Interviewer: A tryptophan sits on a strand at this site on small ribosomal subunit protein bS6 from Synechocystis, and the binder facing it is a nanobody.

The target sequence is: MLVNSYELMVILRPDLNEERVSQEVTKYQEFLTNNAAEEVSVKVWGKRRLAYQIRRFNDGIYVLFNFNGEGQQIALIERDMRLNDNVMRFLSIKLTPEKPEKEKKAKAVAVEA

The starting nanobody, numbered sequentially, is: DVQLVESGGGLVQPGGSLRLSCAASGRTSSDYSYGWFRQAPGKEREFVVAITPKGTVFDAVSLEGRFTISRDNAKNTVYLQINSLRPEDTAVYYCASVETNDDFLLWHEEGYQYWGQGTLVTVSS

A model of the two together, with the target as the first chain:
């Protein structure tokens, strides 16, 4: 299997305070790391209006995880999120560069950091 | 102002393929990101795929790689190649665009400034 780049969008209940949001973020960062994901990073986008109401909420707290992996992490984390009452929605995205990263790096200057 | 016009929709059989086009006009440049969304009858509009100015592609994992986006900057046109069509792919397909922004959510409707009127794809047996 090839190592791919993923972005996982998670929408949390809007009534969570910062501490509880941080707990959920840490939980899923550790979940990804414990399931062989590499280069895990997170960005909390904050509270945003939902396109469609979820559980009668009009807003949600958006959290984005980025990681590298073979993809089996996706099914595992989504299963956990389905059982988590604080997670209202999630979406998994695969990111693919225009050209293979190896070929692009070989053509570009090697020190581009 | 940017105008987007989708084309290429129609009736296709399951297992077939179809290529949608999105012609952009007005204030366009190679610095725009483009996305494809779809809305099946009675359902929410959902993200399909997007492409950045650098050519990075964002694919919804649930669609299993059957949707391929590409762009032709010389023609200001974006394409969506749909392979292995299934009845569940029946929907109105929308093209959307946004001027490049590192903080934009390309998989979310809110991340886009301009939208086309849509083109209908019907998959029937």

How do they meet?

Designer: That tryptophan is the target's Trp45, touched by Leu105 in the binder's CDR3. Binder residues 57, 59 and 61 form backbone hydrogen bonds with target Thr96, Lys94 and Ser92, like an added strand. All structures and binding effects here are computed predictions, not measurements.

Interviewer: Taking that design as the incumbent, our running best, true or false: p.His108Thr would cost the binder some binding.

Designer: False; predicted binding is retained, and the incumbent stays. In CDR3, His108 packs against and hydrogen-bonds to target Tyr62, whereas threonine only grazes target Met9. Binder Glu110 picks up target Ala51, which may compensate.

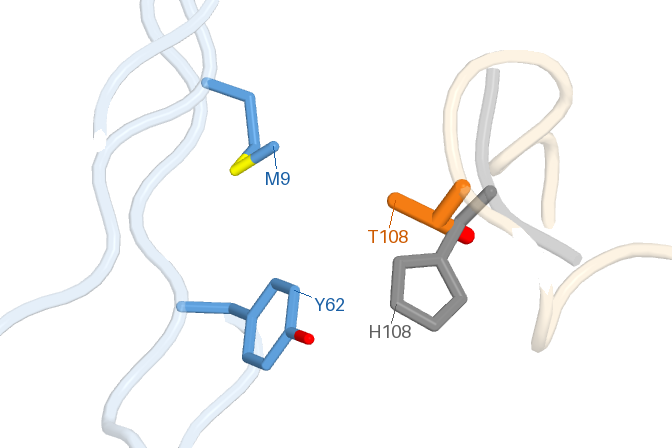
p.His108Thr beside target Met9 and Tyr62, with the old side chain gray, the new one orange and target residues blue. Dashes in these pictures mark polar contacts in a single prediction; only those that persist from model to model count as bonds in the text.

Interviewer: Say we engineer in p.Val57Ser and p.Trp107Phe. Gain, loss or no real change?

Designer: No real predicted change, so neither is kept. In CDR2, Ser57 preserves the backbone bond to target Thr96. In CDR3, Phe107 gives up tryptophan's hydrogen bond to target Glu7 and its contact with Leu64, but packs against Glu7, Met9 and Ile93.

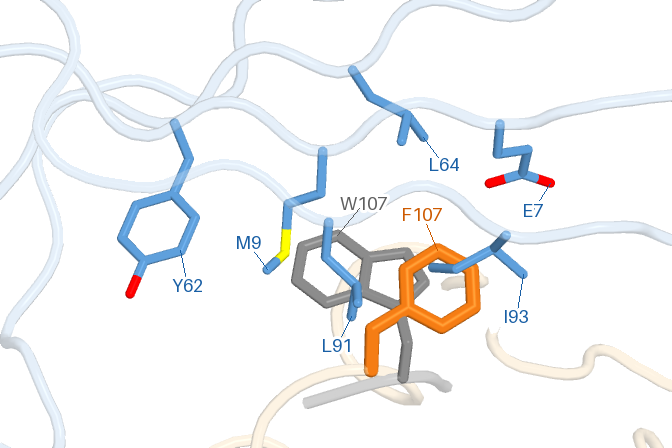
p.Trp107Phe among target Glu7, Met9, Leu64 and Ile93.

Interviewer: Characterise the outcome of p.Phe58Pro.

Designer: Severely impaired binding is predicted, and the mutation is dropped. Phe58 in CDR2 rests on target Ile93 and Leu95, while the variant cannot be placed reliably. Proline restricts the backbone and probably distorts the strand pairing on either side.

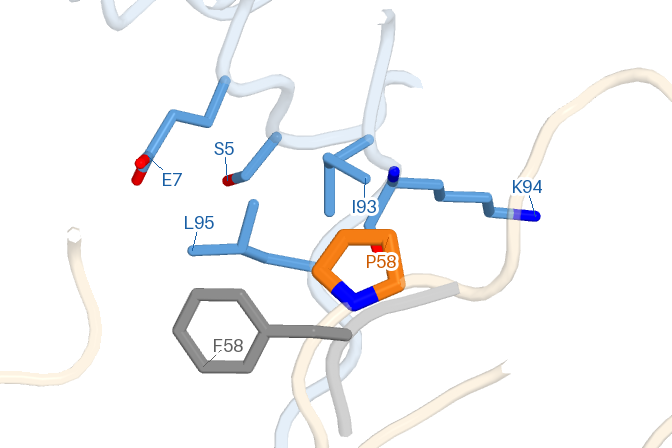
p.Phe58Pro overlaid on the incumbent's pose, near target Ile93, Lys94 and Leu95.

Interviewer: Tell me plainly whether p.Gly55Thr, p.Val57Tyr and p.Leu105Ser together help or harm.

Designer: They harm predicted binding badly, and all are discarded. In the incumbent, Gly55 skims target residues 96 to 98, Val57 pairs with Thr96 and Leu105 touches Trp45. The variant has no dependable placement, so contacts cannot identify the cause.

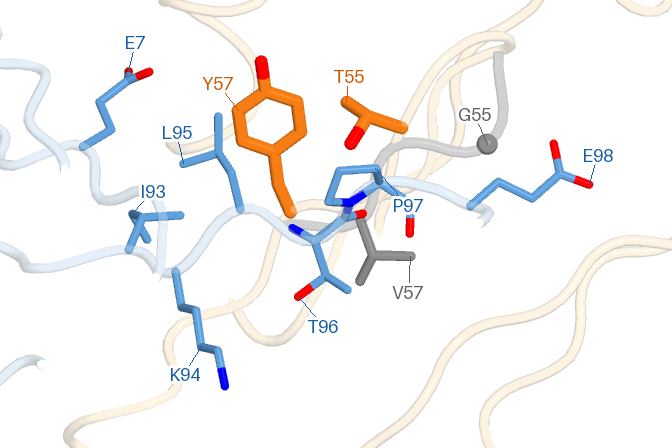
p.Val57Tyr and p.Gly55Thr overlaid on the incumbent's pose, near target Thr96, Pro97 and Glu98.

Interviewer: Assess whether p.Phe58Leu damages binding.

Designer: It doesn't; predicted binding improves, making this the incumbent. Leucine packs against the same target Ile93 and Leu95. It may fit those aliphatic side chains more comfortably, though the contacts don't explain the gain.

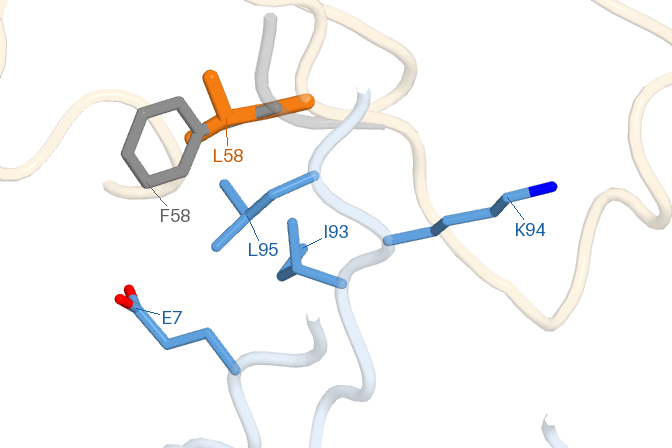
p.Phe58Leu beside target Ile93 and Leu95.

Interviewer: True or false: p.Gly55Leu with p.Trp107Ser would cost some binding.

Designer: False; binding is expected to hold, and the incumbent stands. Ser107 keeps target Ile93 but loses Glu7, Met9, Leu64 and Leu91. Leu55 now reaches target Glu98, and binder His108 settles against Met9, possibly offsetting the lost ring.

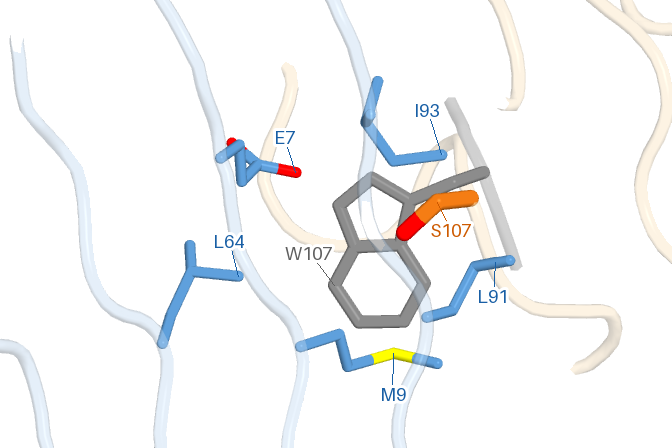
p.Trp107Ser among target Glu7, Met9, Leu64, Leu91 and Ile93.

Interviewer: Say we introduce p.Val57Ile. Gain, loss or no real change?

Designer: No real predicted change, so valine stays. The bond to target Thr96 uses the main chain, which both residues supply equally.

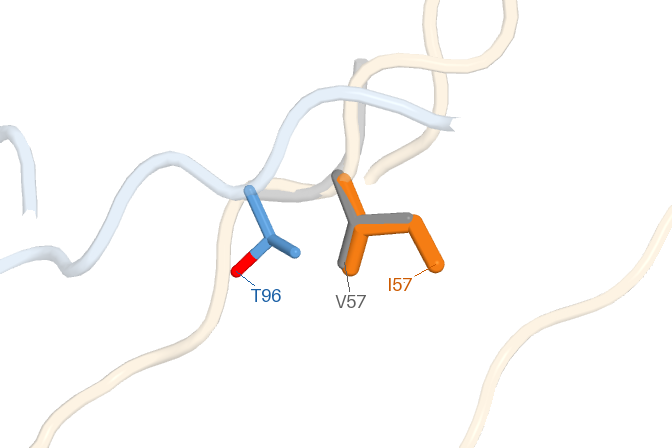
p.Val57Ile beside target Thr96.

Interviewer: Characterise the outcome of p.Gly55Lys, p.Val57Gln and p.Trp107Ile combined.

Designer: Predicted binding is essentially unchanged, and none carries forward. Lys55 packs against target Glu98, and Gln57 still pairs with Thr96. Ile107 retains target Met9 and Ile93 but loses the Glu7 bond, Leu64 and Leu91. Opposing effects could be cancelling.

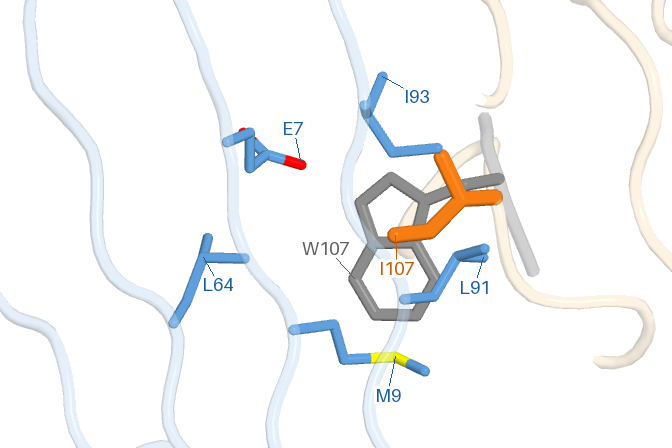
p.Trp107Ile among target Glu7, Met9, Leu64, Leu91 and Ile93.

Interviewer: Does p.Leu105Gly help or harm?

Designer: Neither, really, by prediction, so the incumbent remains. In this design Leu105 only brushes target Arg48, and glycine brushes Trp45. There seems to be little packing to lose.

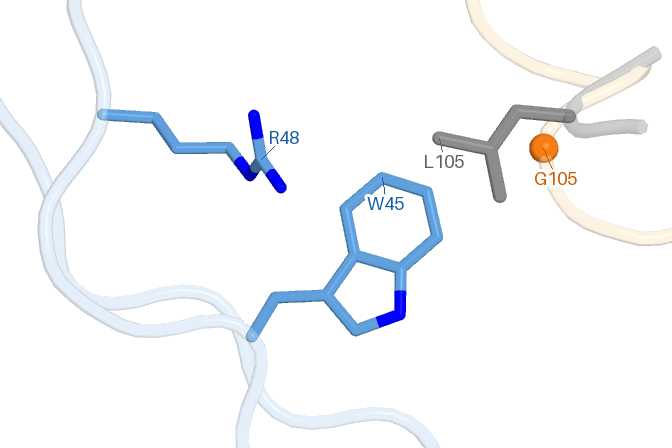
p.Leu105Gly near target Trp45 and Arg48.

Interviewer: Assess whether p.Asp59His damages binding.

Designer: It does; predicted binding suffers, and aspartate stays. This CDR2 position keeps its backbone bond to target Lys94 and adds packing there, but binder Thr56 loses its contact with target Pro97. A small, negative side chain may suit the neighbouring lysine better than a ring.

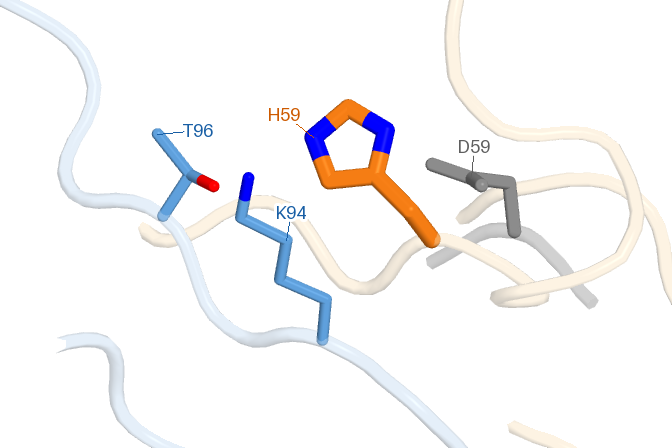
p.Asp59His beside target Lys94 and Thr96.

Interviewer: True or false: p.Val57Thr with p.Asp59Trp would cost some binding.

Designer: True; the predicted loss is large, and both are dropped. The backbone pairing survives, Thr57 adds a hydrogen bond to target Thr96's backbone, and Trp59 packs against Lys94. Those additions don't explain a loss. The histidine result makes me suspect position 59, though this pair doesn't isolate it.

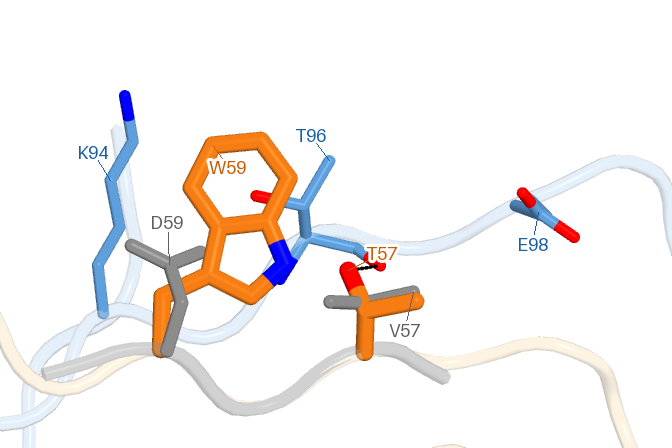
p.Asp59Trp and p.Val57Thr near target Lys94, Thr96 and Glu98.

Interviewer: Say we put in p.His108Glu. Gain, loss or no real change?

Designer: No real predicted change, and it isn't adopted. His108 only skims target Tyr62 in this incumbent. Glutamate packs against that ring, apparently to little benefit.

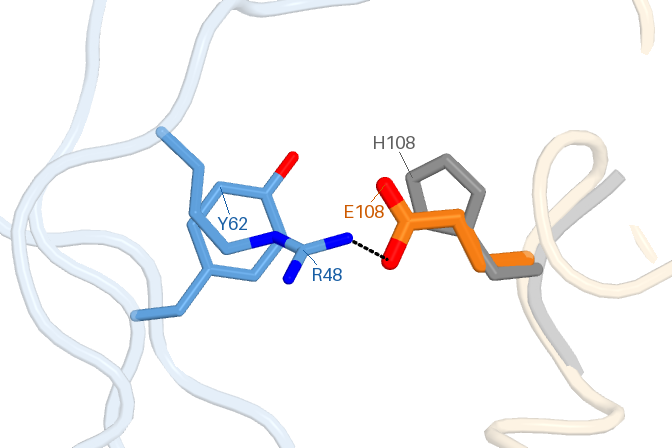
p.His108Glu near target Arg48 and Tyr62.

Interviewer: Characterise the outcome of p.Thr56His with p.Asp59Tyr.

Designer: Greatly impaired binding is predicted, so the incumbent holds. Thr56 ordinarily rests on target Pro97 while Asp59 pairs with Lys94, but this variant has no trustworthy docking. A ring at 59 again accompanies a loss, although His56 may contribute.

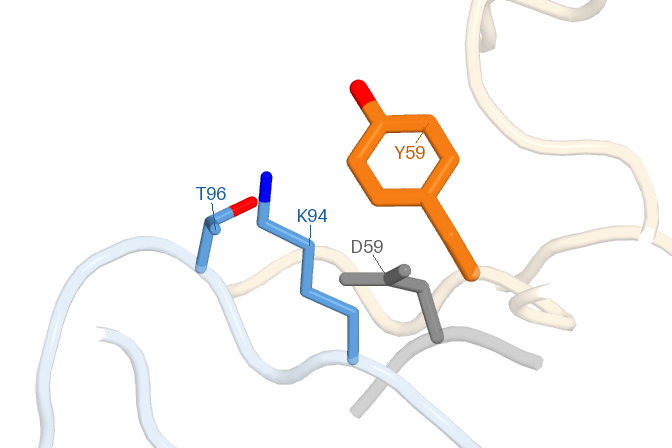
p.Asp59Tyr near target Lys94 and Thr96.

Interviewer: Plainly, do p.Leu58Tyr and p.Trp107Tyr together help or harm?

Designer: They help predicted binding, and both enter the incumbent. Tyr58 keeps target Ile93 and Leu95. Tyr107 preserves tryptophan's hydrogen bond to target Glu7 and its packing on Met9, Leu91 and Ile93, while trading Leu64 for packing against Glu7. A ring with a polar tip plausibly suits a greasy patch bordered by an acid, but the credit belongs to the pair.

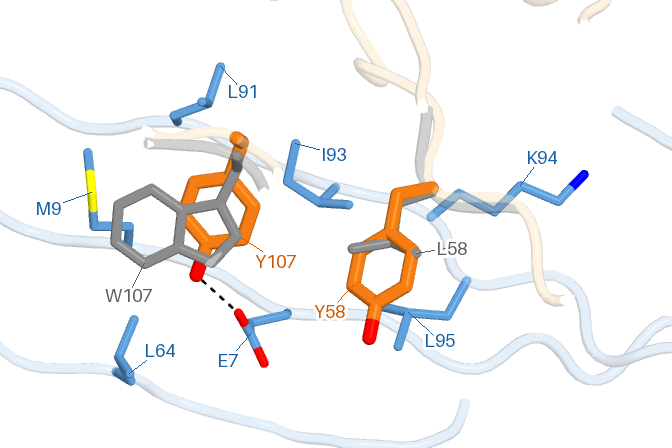
p.Trp107Tyr and p.Leu58Tyr near target Glu7, Met9, Leu91, Ile93 and Leu95.

Interviewer: Assess whether p.Tyr107Ile damages binding.

Designer: It does; predicted binding falls, so tyrosine stays. Isoleucine keeps target Met9 and Ile93 but loses Glu7 and Leu91. Binder Asp103 gains target Trp45, while binder Thr56 and Glu109 lose target Pro97 and Tyr52, respectively. Isoleucine was tolerated earlier alongside other mutations, so tyrosine's advantage may depend on context.

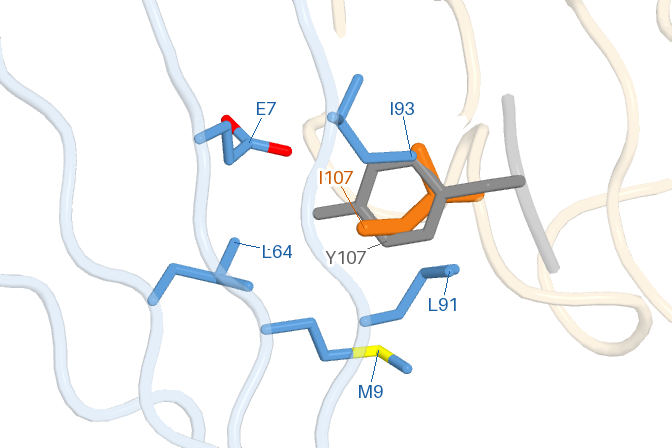
p.Tyr107Ile among target Glu7, Met9, Leu91 and Ile93.

Interviewer: True or false: p.Gly55Lys, p.Val57Tyr and p.Tyr58Phe would cost some binding.

Designer: True; predicted binding drops sharply, and all are rejected. Lys55 reaches target Glu98, Tyr57 adds packing to its Thr96 backbone bond, and Phe58 keeps Ile93 and Leu95. Binder Phe47 gains target Leu91, but binder Thr56 loses Pro97. The cause is unclear, though both variants carrying Tyr57 fare very poorly.

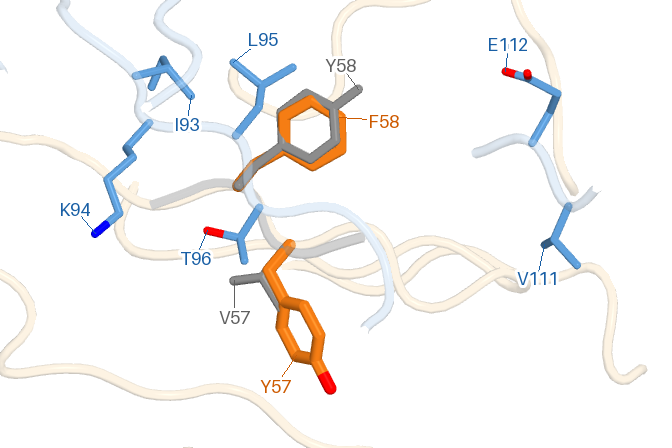
p.Tyr58Phe and p.Val57Tyr along target Ile93, Lys94, Leu95 and Thr96.

Interviewer: Say we combine p.Thr56Ser, p.Asp103Glu and p.Leu105Glu. Gain, loss or no real change?

Designer: A predicted loss, leaving the incumbent in place. Ser56 keeps target Pro97 and hydrogen-bonds to Glu98's backbone. In CDR3, Glu103 loses aspartate's faint touch on target Trp45, and Glu105 swaps packing on Trp45 and Leu64 for a salt bridge with Arg48. Binder Phe104 takes over that packing, and binder Lys54 reaches Glu98. Charge near a hydrophobic patch may be costly, but no mutation is isolated.

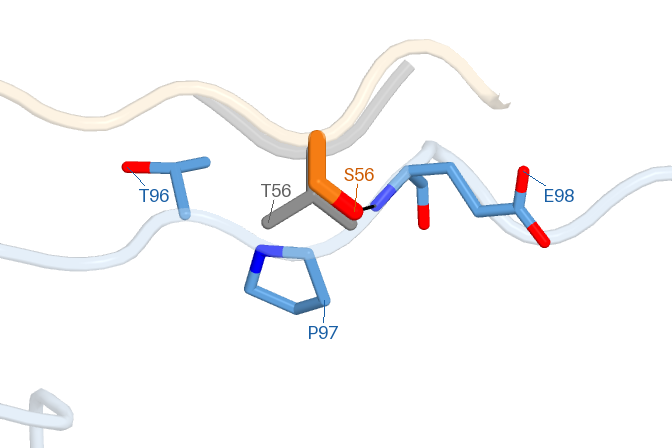
p.Thr56Ser beside target Thr96, Pro97 and Glu98.

Interviewer: Characterise the outcome of p.Leu105Gly, p.His108Leu and p.Glu109Gln together.

Designer: Improved predicted binding, and all three join the incumbent. Gly105 gives up packing on target Trp45 and Leu64, only grazing the tryptophan. Position 108 leaves target Tyr62, its leucine lying against Met9 and Trp45. Gln109 loses glutamate's hydrogen bond to target Tyr52 and just brushes it and Ala51, while binder Arg45 regains a backbone bond to Tyr52. Glycine may make room for Leu108 to cover that hydrophobic surface, though individual contributions remain unresolved.

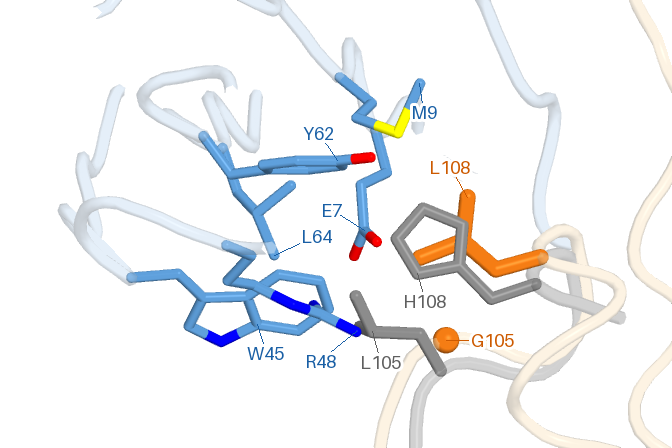
p.His108Leu and p.Leu105Gly near target Met9, Trp45, Tyr62 and Leu64.

Interviewer: In this background, does p.Val57Ile help or harm?

Designer: Neither, in the prediction, so valine remains. The backbone bond to target Thr96 persists, and the extra carbon finds no new partner.

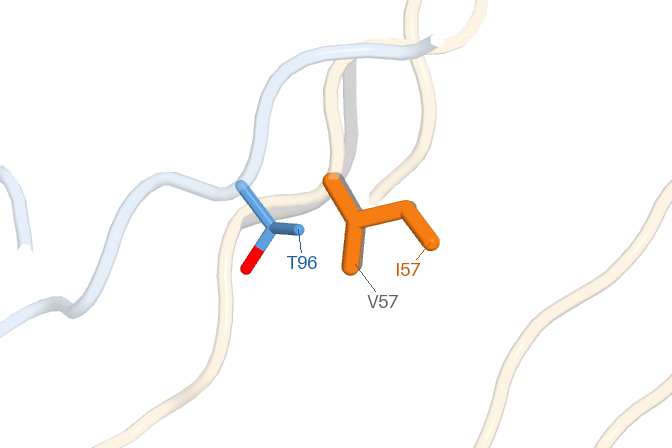
p.Val57Ile next to target Thr96.

Interviewer: Which design comes out best overall?

Designer: The one carrying p.Phe58Tyr, p.Leu105Gly, p.Trp107Tyr, p.His108Leu and p.Glu109Gln. Its interface is confidently modelled, and its predicted binding is far better than the starting design's.

Its sequence is: DVQLVESGGGLVQPGGSLRLSCAASGRTSSDYSYGWFRQAPGKEREFVVAITPKGTVYDAVSLEGRFTISRDNAKNTVYLQINSLRPEDTAVYYCASVETNDDFGLYLQEGYQYWGQGTLVTVSS

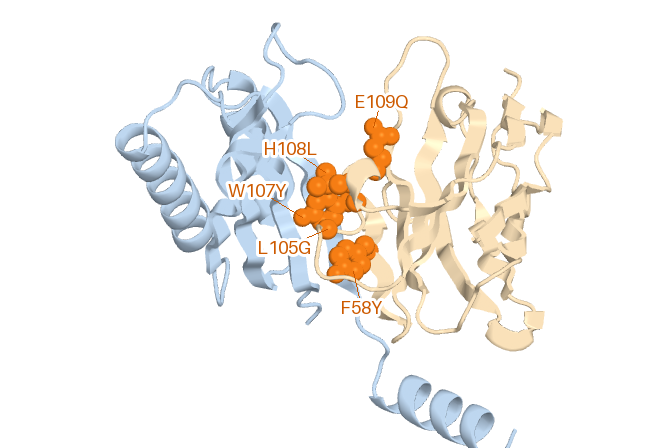
The whole final complex, with the target pale blue, the binder pale orange and side chains that differ from the start as orange spheres.

Interviewer: What does this target want from a binder?

Designer: The predictions favor a strand paired with target Ser92, Lys94 and Thr96 through binder positions 61, 59 and 57. They favor aspartate at 59, a modest side chain at 57, and tyrosine or leucine at 58 over target Ile93 and Leu95, with Thr56 resting on Pro97.

In CDR3, they favor tyrosine at 107, bonding to target Glu7 while covering Met9, Leu91 and Ile93. They also favor leucine at 108 against target Met9 and Trp45, in company with Gly105 and Gln109.

The binder's framework contacts persist, though no variant tests them: Phe47 and Val61 pack on target Ile93, Arg45 bonds to Tyr52, and Glu44 forms a salt bridge with Arg89.

The predictions argue against proline at 58, rings replacing Asp59 and, less certainly, tyrosine at 57. Added contacts along that strand do not by themselves mean better predicted binding.